The binder covers a patch of an IS200/IS605 family transposase from Holdemanella where several strands meet a neighbouring helix. Aromatic rings line this surface, with polar and positively charged side chains around them. The binder is a helical minibinder of 91 residues.

Target sequence: MITITPKVNGMYRSSYSVYLLQYHIVTKYRNPVLQGSVKTSVYKTIEDMLEMFNCIIKEVNGKEDCMYLLIETLSDIKLHRLIQTLKTRSARFARRDYPDTVDKYYWKSYFWNNAYFVSTVSENTLANFETYIRKQGMKSKNRLIK

Starting binder: GDEEDDDAELEAELEAVADSPEEQAEILARRSIEGYQNRRESLDDVDLDEAIVASLRQIFHDSAVAHLRQLPGLSEAALEELARRYGLELR

A model of the two together, with the target as the first chain:
Amino acid sequence: MITITPKVNGMYRSSYSVYLLQYHIVTKYRNPVLQGSVKTSVYKTIEDMLEMFNCIIKEVNGKEDCMYLLIETLSDIKLHRLIQTLKTRSARFARRDYPDTVDKYYWKSYFWNNAYFVSTVSENTLANFETYIRKQGMKSKNRLIK
Amino acid sequence: GDEEDDDAELEAELEAVADSPEEQAEILARRSIEGYQNRRESLDDVDLDEAIVASLRQIFHDSAVAHLRQLPGLSEAALEELARRYGLELR
Repeated sequence: MITITPKVNGMYRSSYSVYLLQYHIVTKYRNPVLQGSVKTSVYKTIEDMLEMFNCIIKEVNGKEDCMYLLIETLSDIKLHRLIQTLKTRSARFARRDYPDTVDKYYWKSYFWNNAYFVSTVSENTLANFETYIRKQGMKSKNRLIK
Repeated sequence: GDEEDDDAELEAELEAVADSPEEQAEILARRSIEGYQNRRESLDDVDLDEAIVASLRQIFHDSAVAHLRQLPGLSEAALEELARRYGLELR
């Protein structure tokens, strides 16, 4: 369990609590399960749940084996509980709805690696994180354009 | 049921050493470092300005160190050994 108490520059915003958070989660064994219908299902589940938790999605992107989330939260949700819920629900729905695809990768009830990375994001670095997440998976094409 | 499978292995590991804060901290530290390593690797192929990459690399590193320092039960000696093993620079 990774527990980080988020603090944005040491204070809360004047009319509500706002935390800028970034998460990185990786599939169990780094299997490339986040493709096609499974990818669509996982992204939709995570985005829908973030809205239910009153989070604002700043950026969401990923590769076939991981996801990057940059979110703004309006509450003191514990970081571990938030990401655990997202991982559990997205895995459950993907396995329920696309069992043949998921079963090719996982012979047990697996989906996500239990490790994850989370940190707060300062306002001064927000644009850098947005760009970094947006550019995941785009490096080779952009470098060929000189 | 399915909601606990991704973390059930962690919970079982922690329960097995419930009486040892030091062993629990080591398990949590390994999980944290794995997350950091996964995130650090994401910078290897991204098409970003080198100054931005360097800044992000430092932020990821500092966040990993800060998290380890916040783990109850992790001694300074254990933290130093983890930092040496995994290439973290303590400050």

All structures and binding effects described here come from calculation, with no experiment behind them. In the starting model, the binder's second and third helices lie across target Phe117, Phe129 and Tyr132, while its acidic first helix reaches a separate patch near target Trp112. Each mutant carries replacements in the binder and is compared with the incumbent, the best design up to that point.

The first mutant, Glu3→Asp/Ile59→Ser, is a far poorer predicted binder than the starting design. Glu3 only grazes the target, whereas Ile59 rests against target Thr125 and Phe129. The mutant cannot be placed reliably, so its contacts are unknown, but a small polar serine would plausibly leave that nonpolar contact unfilled.

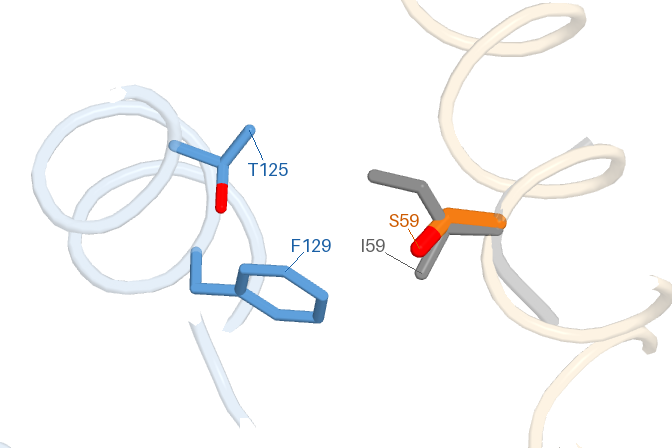
Ile59→Ser near target Thr125 and Phe129, overlaid on the incumbent's pose, with the old side chain gray, the new one orange and target residues blue. Dashes in these pictures mark polar contacts in a single prediction; the text goes by what most predictions agree on, which may be fewer bonds.

With Glu41→Gln/Leu48→Gln/Ser63→Asp, computed binding drops sharply, and no dependable complex emerges. In the incumbent, Glu41 forms a salt bridge with target Arg30, Leu48 leans on target Thr131, Tyr132 and Lys135, and Ser63 meets target Phe117. Removing a charge partner, making a leucine polar and setting a carboxylate beside a ring could each contribute.

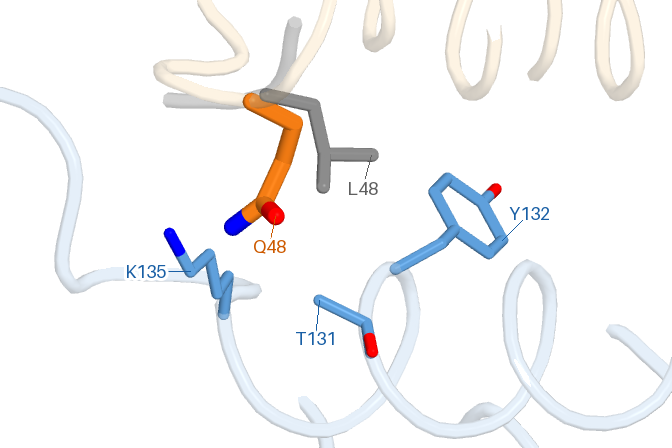
Leu48→Gln overlaid on the incumbent's pose, with target Thr131, Tyr132 and Lys135.

Asp6→Lys/Leu10→Met/Leu56→Asn underperforms badly in silico, again without a trustworthy pose. Asp6 hydrogen-bonds to the backbone of target Trp112, a role lysine is unlikely to copy, while Leu10 just brushes target Asn114. Leu56 lies against target Phe129 and Tyr132, rings that probably suit a hydrocarbon better than an amide.

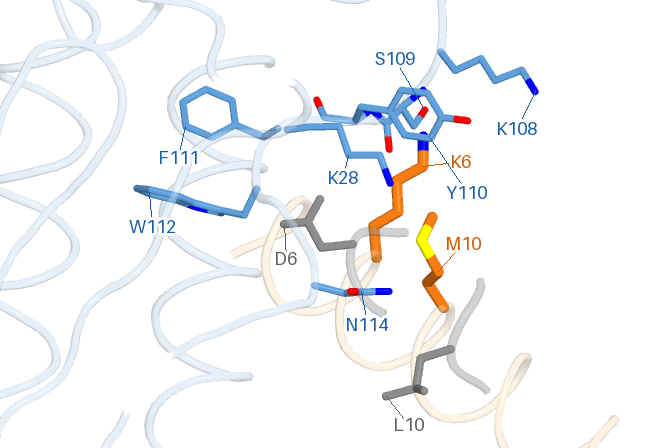
Asp6→Lys/Leu10→Met overlaid on the incumbent's pose, near target residues including Lys28, Trp112 and Asn114.

Predicted affinity is much lower for Asp5→Ser/Asp6→Tyr/His67→Thr, whose placement is also uncertain. Asp5 and His67 have little or no hold on the target in the incumbent. That makes the loss of Asp6's hydrogen bond a possible cause, though nothing isolates it.

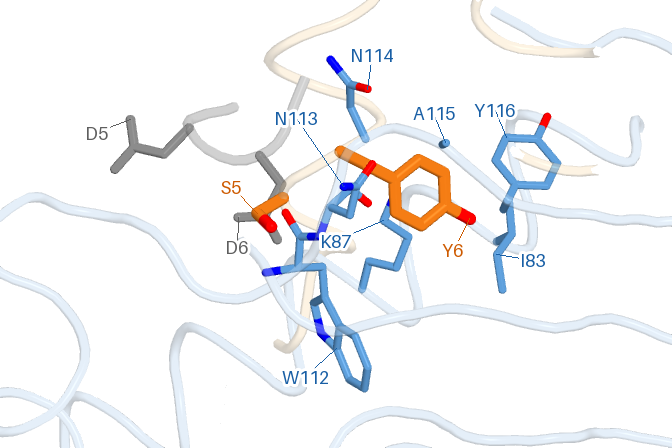
Asp5→Ser/Asp6→Tyr overlaid on the incumbent's pose, near target residues including Lys87, Trp112 and Asn114.

Asp2→Glu/Phe60→Tyr is expected to hurt binding greatly. Asp2 pairs with target Arg95, and glutamate keeps the necessary charge. Phe60 nestles among target Phe117, Phe129 and Tyr132, where an added hydroxyl may find neither room nor a partner. There is no reliable model of the mutant to check this against.

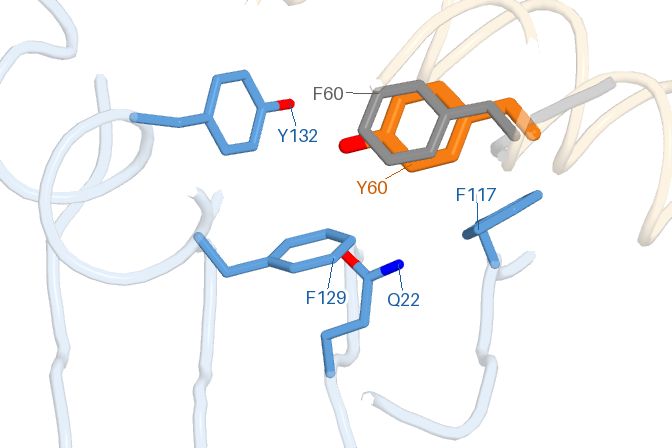
Phe60→Tyr overlaid on the incumbent's pose, with target Gln22, Phe117, Phe129 and Tyr132.

Computed binding also falls steeply with Tyr36→Phe/Val46→Ile, and the binder finds no convincing position. Tyr36 contacts target Phe117, while Val46 skims target Tyr132, Lys135 and Gln136. Both replacements are conservative, and these contacts do not explain so large an effect.

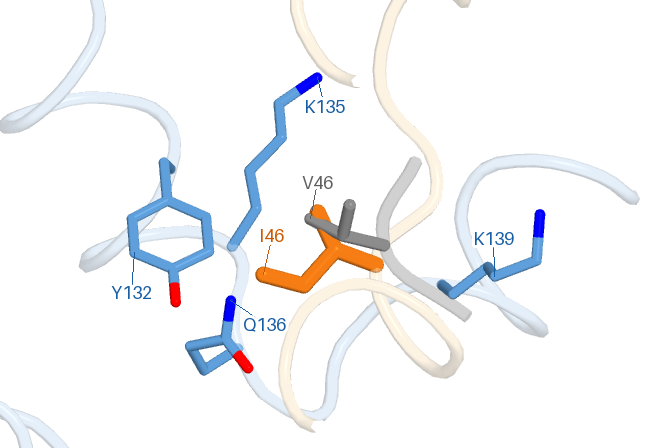
Val46→Ile overlaid on the incumbent's pose, with target Tyr132, Lys135, Gln136 and Lys139.

Glu3→Asp/Arg39→Met/Ser42→Asp is a far better predicted binder and replaces the starting design as the incumbent. Arg39 hydrogen-bonds to target Gln22 and Tyr132 from within a cluster of rings. Met39 gives up those bonds but stays against target His24 and Phe117, perhaps sparing the cost of burying a charge. Asp42 trades serine's contacts with target Tyr68 and Tyr132 for a hydrogen bond to target His24 and a salt bridge with target Arg30, and Asp3 settles against target Arg92. The gain belongs to the combination.

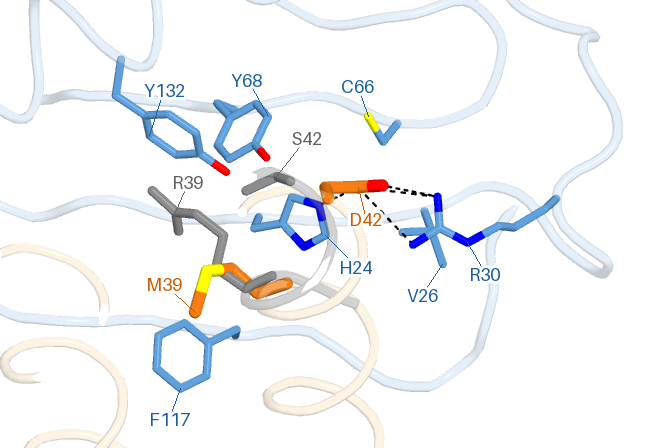
Arg39→Met/Ser42→Asp among target residues including His24, Arg30, Phe117 and Tyr132.

On this new background, Ala66→Ile/Glu76→Arg has a much lower predicted affinity and no well-defined pose. Neither original residue touches the target consistently, so the interface offers no explanation. An effect on the binder's own fold or charge is conceivable.

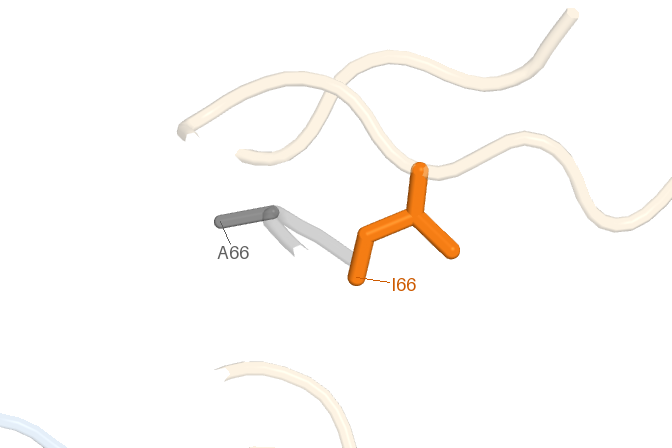
Ala66→Ile overlaid on the incumbent's pose, with no target residue near enough to draw.

Asp42→Tyr/Ala64→Leu underperforms by a wide margin in silico. Tyr42 gives up the salt bridge, although it hydrogen-bonds to target Arg30 and Asp65 and touches their neighbours. Leu64, like the alanine, hardly reaches target Phe117. The binder moves and Glu34 loses target Asn113 and Ala115, suggesting that the added bulk is accommodated at the expense of contacts elsewhere.

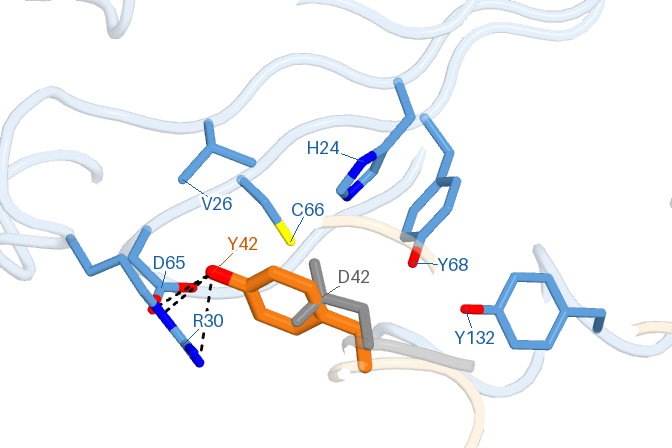
Asp42→Tyr beside target residues including His24, Arg30, Asp65 and Cys66.

Asp42→Asn/Leu48→Lys sends computed binding far down and leaves the pose unresolved. Asparagine cannot form Asp42's salt bridge with target Arg30. Lysine puts a positive charge where Leu48 lies against target Tyr132 and Lys135, which could repel the latter. Their separate effects are unknown.

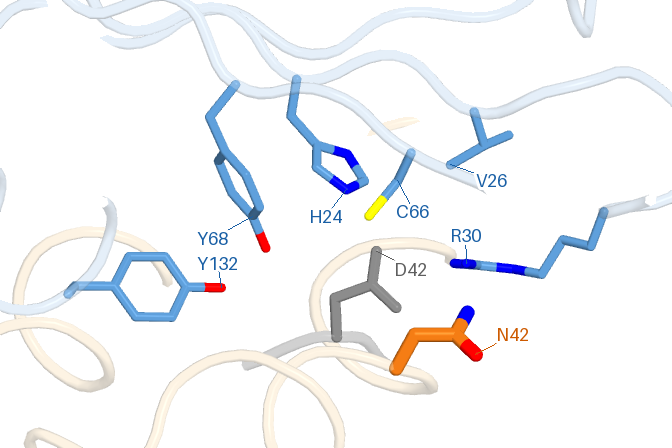
Asp42→Asn overlaid on the incumbent's pose, near target residues including His24, Arg30 and Tyr132.

Glu4→Asp/Asp42→Ser outperforms the incumbent in silico and takes its place, keeping Asp3 and Met39. Glu4 has only slight contact with target Arg92, and Asp4 has no lasting partner. The restored Ser42 exchanges the bonds to target His24 and Arg30 for a hydrogen bond to target Tyr132. As the binder resettles, Asn38 lets go of target Val26 and Arg30, but Leu10 reaches target Gln84, Leu28 reaches target His80, and Arg31 forms a backbone-to-backbone hydrogen bond with target Tyr116. This seating may be worth more than the salt bridge.

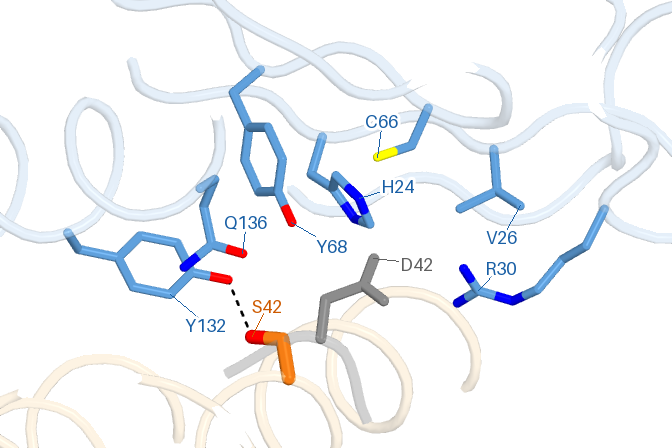
Asp42→Ser among target residues including His24, Arg30 and Tyr132.

Against that incumbent, Ser42→Asp/Ile59→Ser/Ser63→Thr is a much poorer predicted binder. Asp42 regains target His24 and Arg30, but the binder shifts and the new contacts of Leu10, Leu28 and the Arg31 backbone disappear. Ser59 keeps none of isoleucine's hold on target Thr125, Asn128 and Phe129. Thr63 still touches target Phe117 and Ser119, yet lacks Ser63's hydrogen bond to the latter.

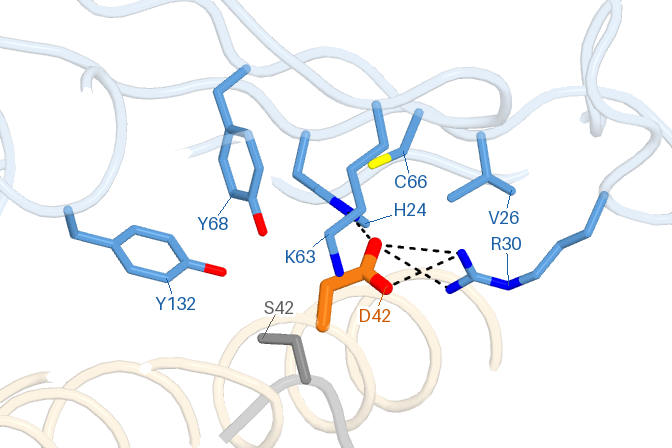
Ser42→Asp among target residues including His24, Arg30, Lys63 and Tyr132.

Predicted affinity is lower with Glu34→Ile/Gly35→Ala/Ser63→Ala. Ile34 touches target Ala115 as glutamate does, and Ala35 makes firmer contact with target Tyr116 and Phe117 than glycine. However, Ala63 has no hydroxyl to offer target Ser119, and the repositioned binder loses the links from Leu28 to target His80 and from Arg31 to target Tyr116. Those losses may outweigh the extra packing.

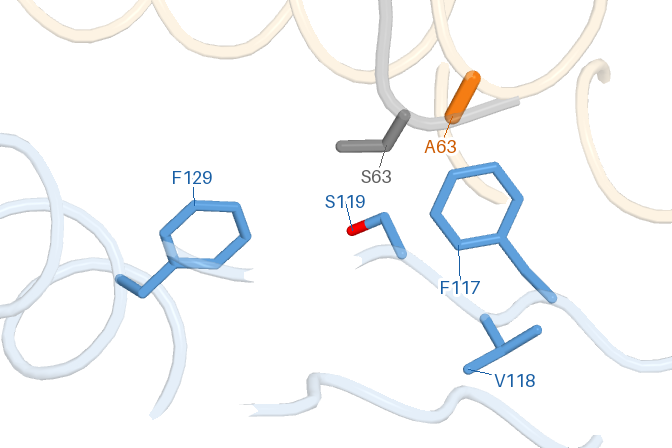
Ser63→Ala with target Phe117, Val118, Ser119 and Phe129.

Ser42→Asp/Ile59→Ser is expected to hurt binding severely, even with Ser63 intact. Ser59 hydrogen-bonds to target Thr125, apparently a poor substitute for isoleucine's nonpolar packing. Asp42 recovers its salt bridge with target Arg30 but also approaches the like charge of target Asp65. Once more the binder moves, breaking the Leu28 contact and the Arg31 backbone bond.

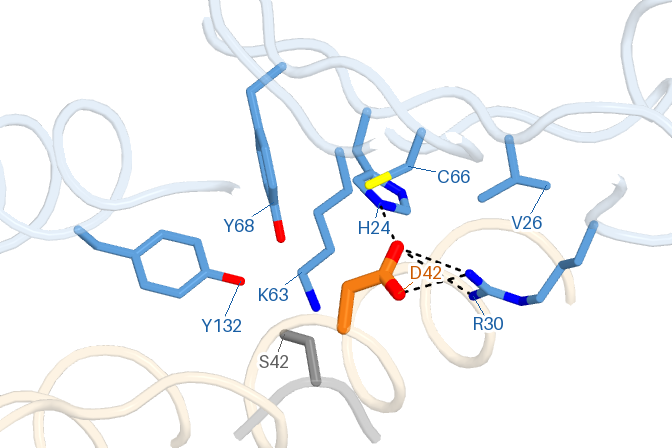
Ser42→Asp with nearby target residues including His24, Arg30, Cys66 and Tyr132.

Computed binding goes down with Ser42→Asp/Ala66→Ile. Position 66 stays clear of the target with either side chain. Asp42 again swaps target Tyr132 for His24 and Arg30, while Leu28 loses target His80 and Arg31 loses target Tyr116. The recurring pattern suggests that aspartate draws the binder into a less favorable seating. The milder drop here also hints that Ile59→Ser adds its own penalty when it accompanies Asp42.

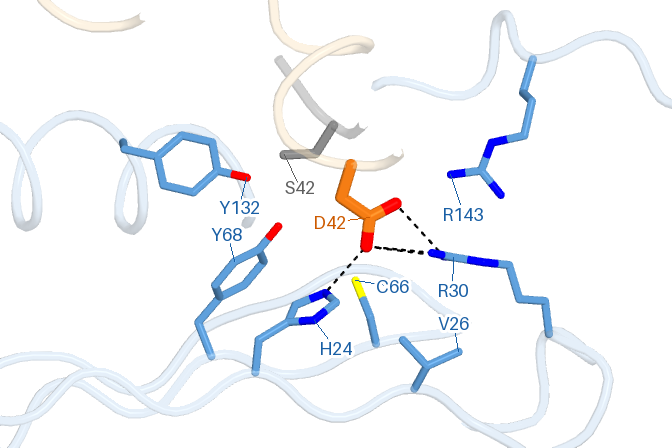
Ser42→Asp near target residues including His24, Arg30, Tyr132 and Arg143.

Asp7→Glu/Ile59→Phe/His67→Phe is a far poorer predicted binder. Glu7 fails to keep Asp7's salt bridge with target Arg81. Phe59 leaves target Asn128 and Phe129 for Thr120 and Val121, retaining Thr125, so a larger hydrophobic group does not simply fill the same space. Phe67 stays against target Tyr116 and Val118 but cannot make the hydrogen bond to Tyr116 that His67 forms in the incumbent. The binder shifts, and any of these changes may contribute.

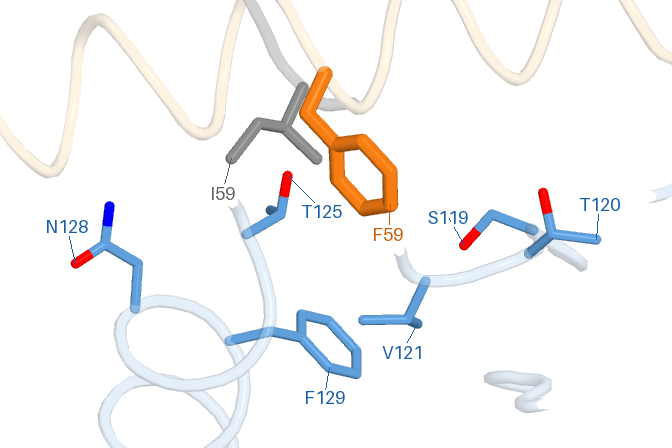
Ile59→Phe among target residues including Thr120, Val121, Thr125 and Phe129.

Arg31→Ala/Asn38→Glu underperforms in silico. Ala31 preserves the contacts with target Asn114 and Tyr116, including the backbone bond, and Glu38 turns a marginal contact into a salt bridge with target Arg30. The binder moves and Leu10 parts from target Gln84, but other contacts form, so the cause of the decline is unclear.

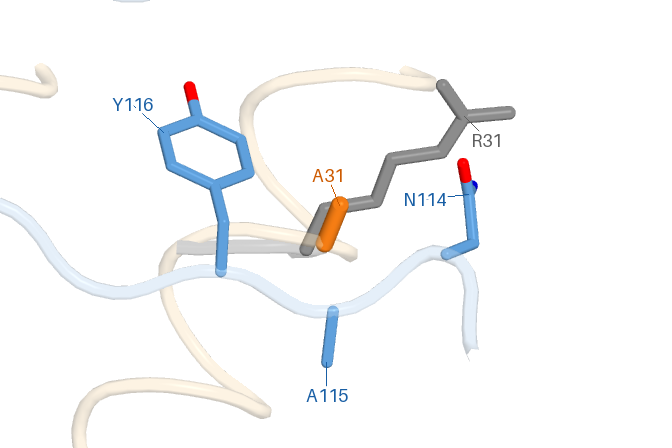
Arg31→Ala with target Asn114, Ala115 and Tyr116.

The best design overall is therefore the Glu4→Asp/Asp42→Ser mutant. It differs from the start by Glu3→Asp/Glu4→Asp/Arg39→Met, with position 42 back to serine. Its modelled interface is confident and its predicted binding is far better than the starting design's.

Final binder: GDDDDDDAELEAELEAVADSPEEQAEILARRSIEGYQNMRESLDDVDLDEAIVASLRQIFHDSAVAHLRQLPGLSEAALEELARRYGLELR

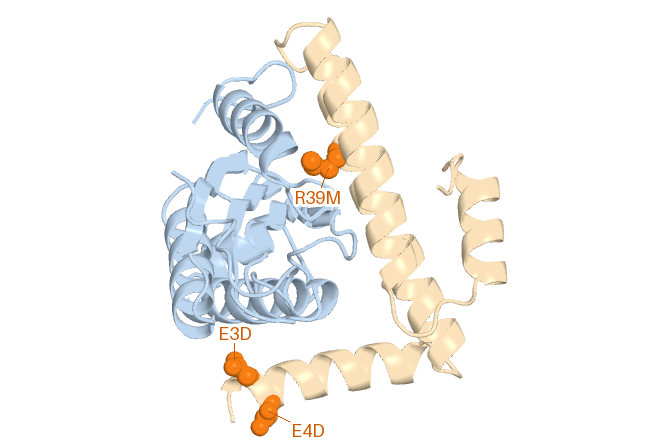
The final complex, with the target pale blue, the binder pale orange and the side chains that differ from the start as orange spheres.

For this target, the predictions favor nonpolar side chains over the central rings: binder Met39 against target His24, Tyr68, Phe117 and Tyr132, Phe60 among the aromatics, Leu43 and Leu56 on target Tyr132, and Ile59 against target Thr125 and Phe129. Binder Tyr36 on target Phe117 and Leu48 on target Lys135 extend this cover. Around it, they favor modestly sized hydrogen-bonding residues, with binder Ser42 facing target Tyr132, Ser63 facing target Ser119 and His67 facing target Tyr116. The preferred seating also brings the binder's backbone at position 31 to target Tyr116 and its Leu28 to target His80. At the edges, binder Asp6, Asp7 and Asp45 pair with target Arg89, Arg81 and Lys141, respectively.

Because replacements always come in groups, these preferences are inferences. The predictions argue against polar residues at binder positions 48, 56 and 59, bulkier rings at 42, 59 and 60, and giving up the serine at 63. They also discourage trading the overall fit for a salt bridge to target Arg30, since every mutant of the final design that adds one has lower predicted affinity.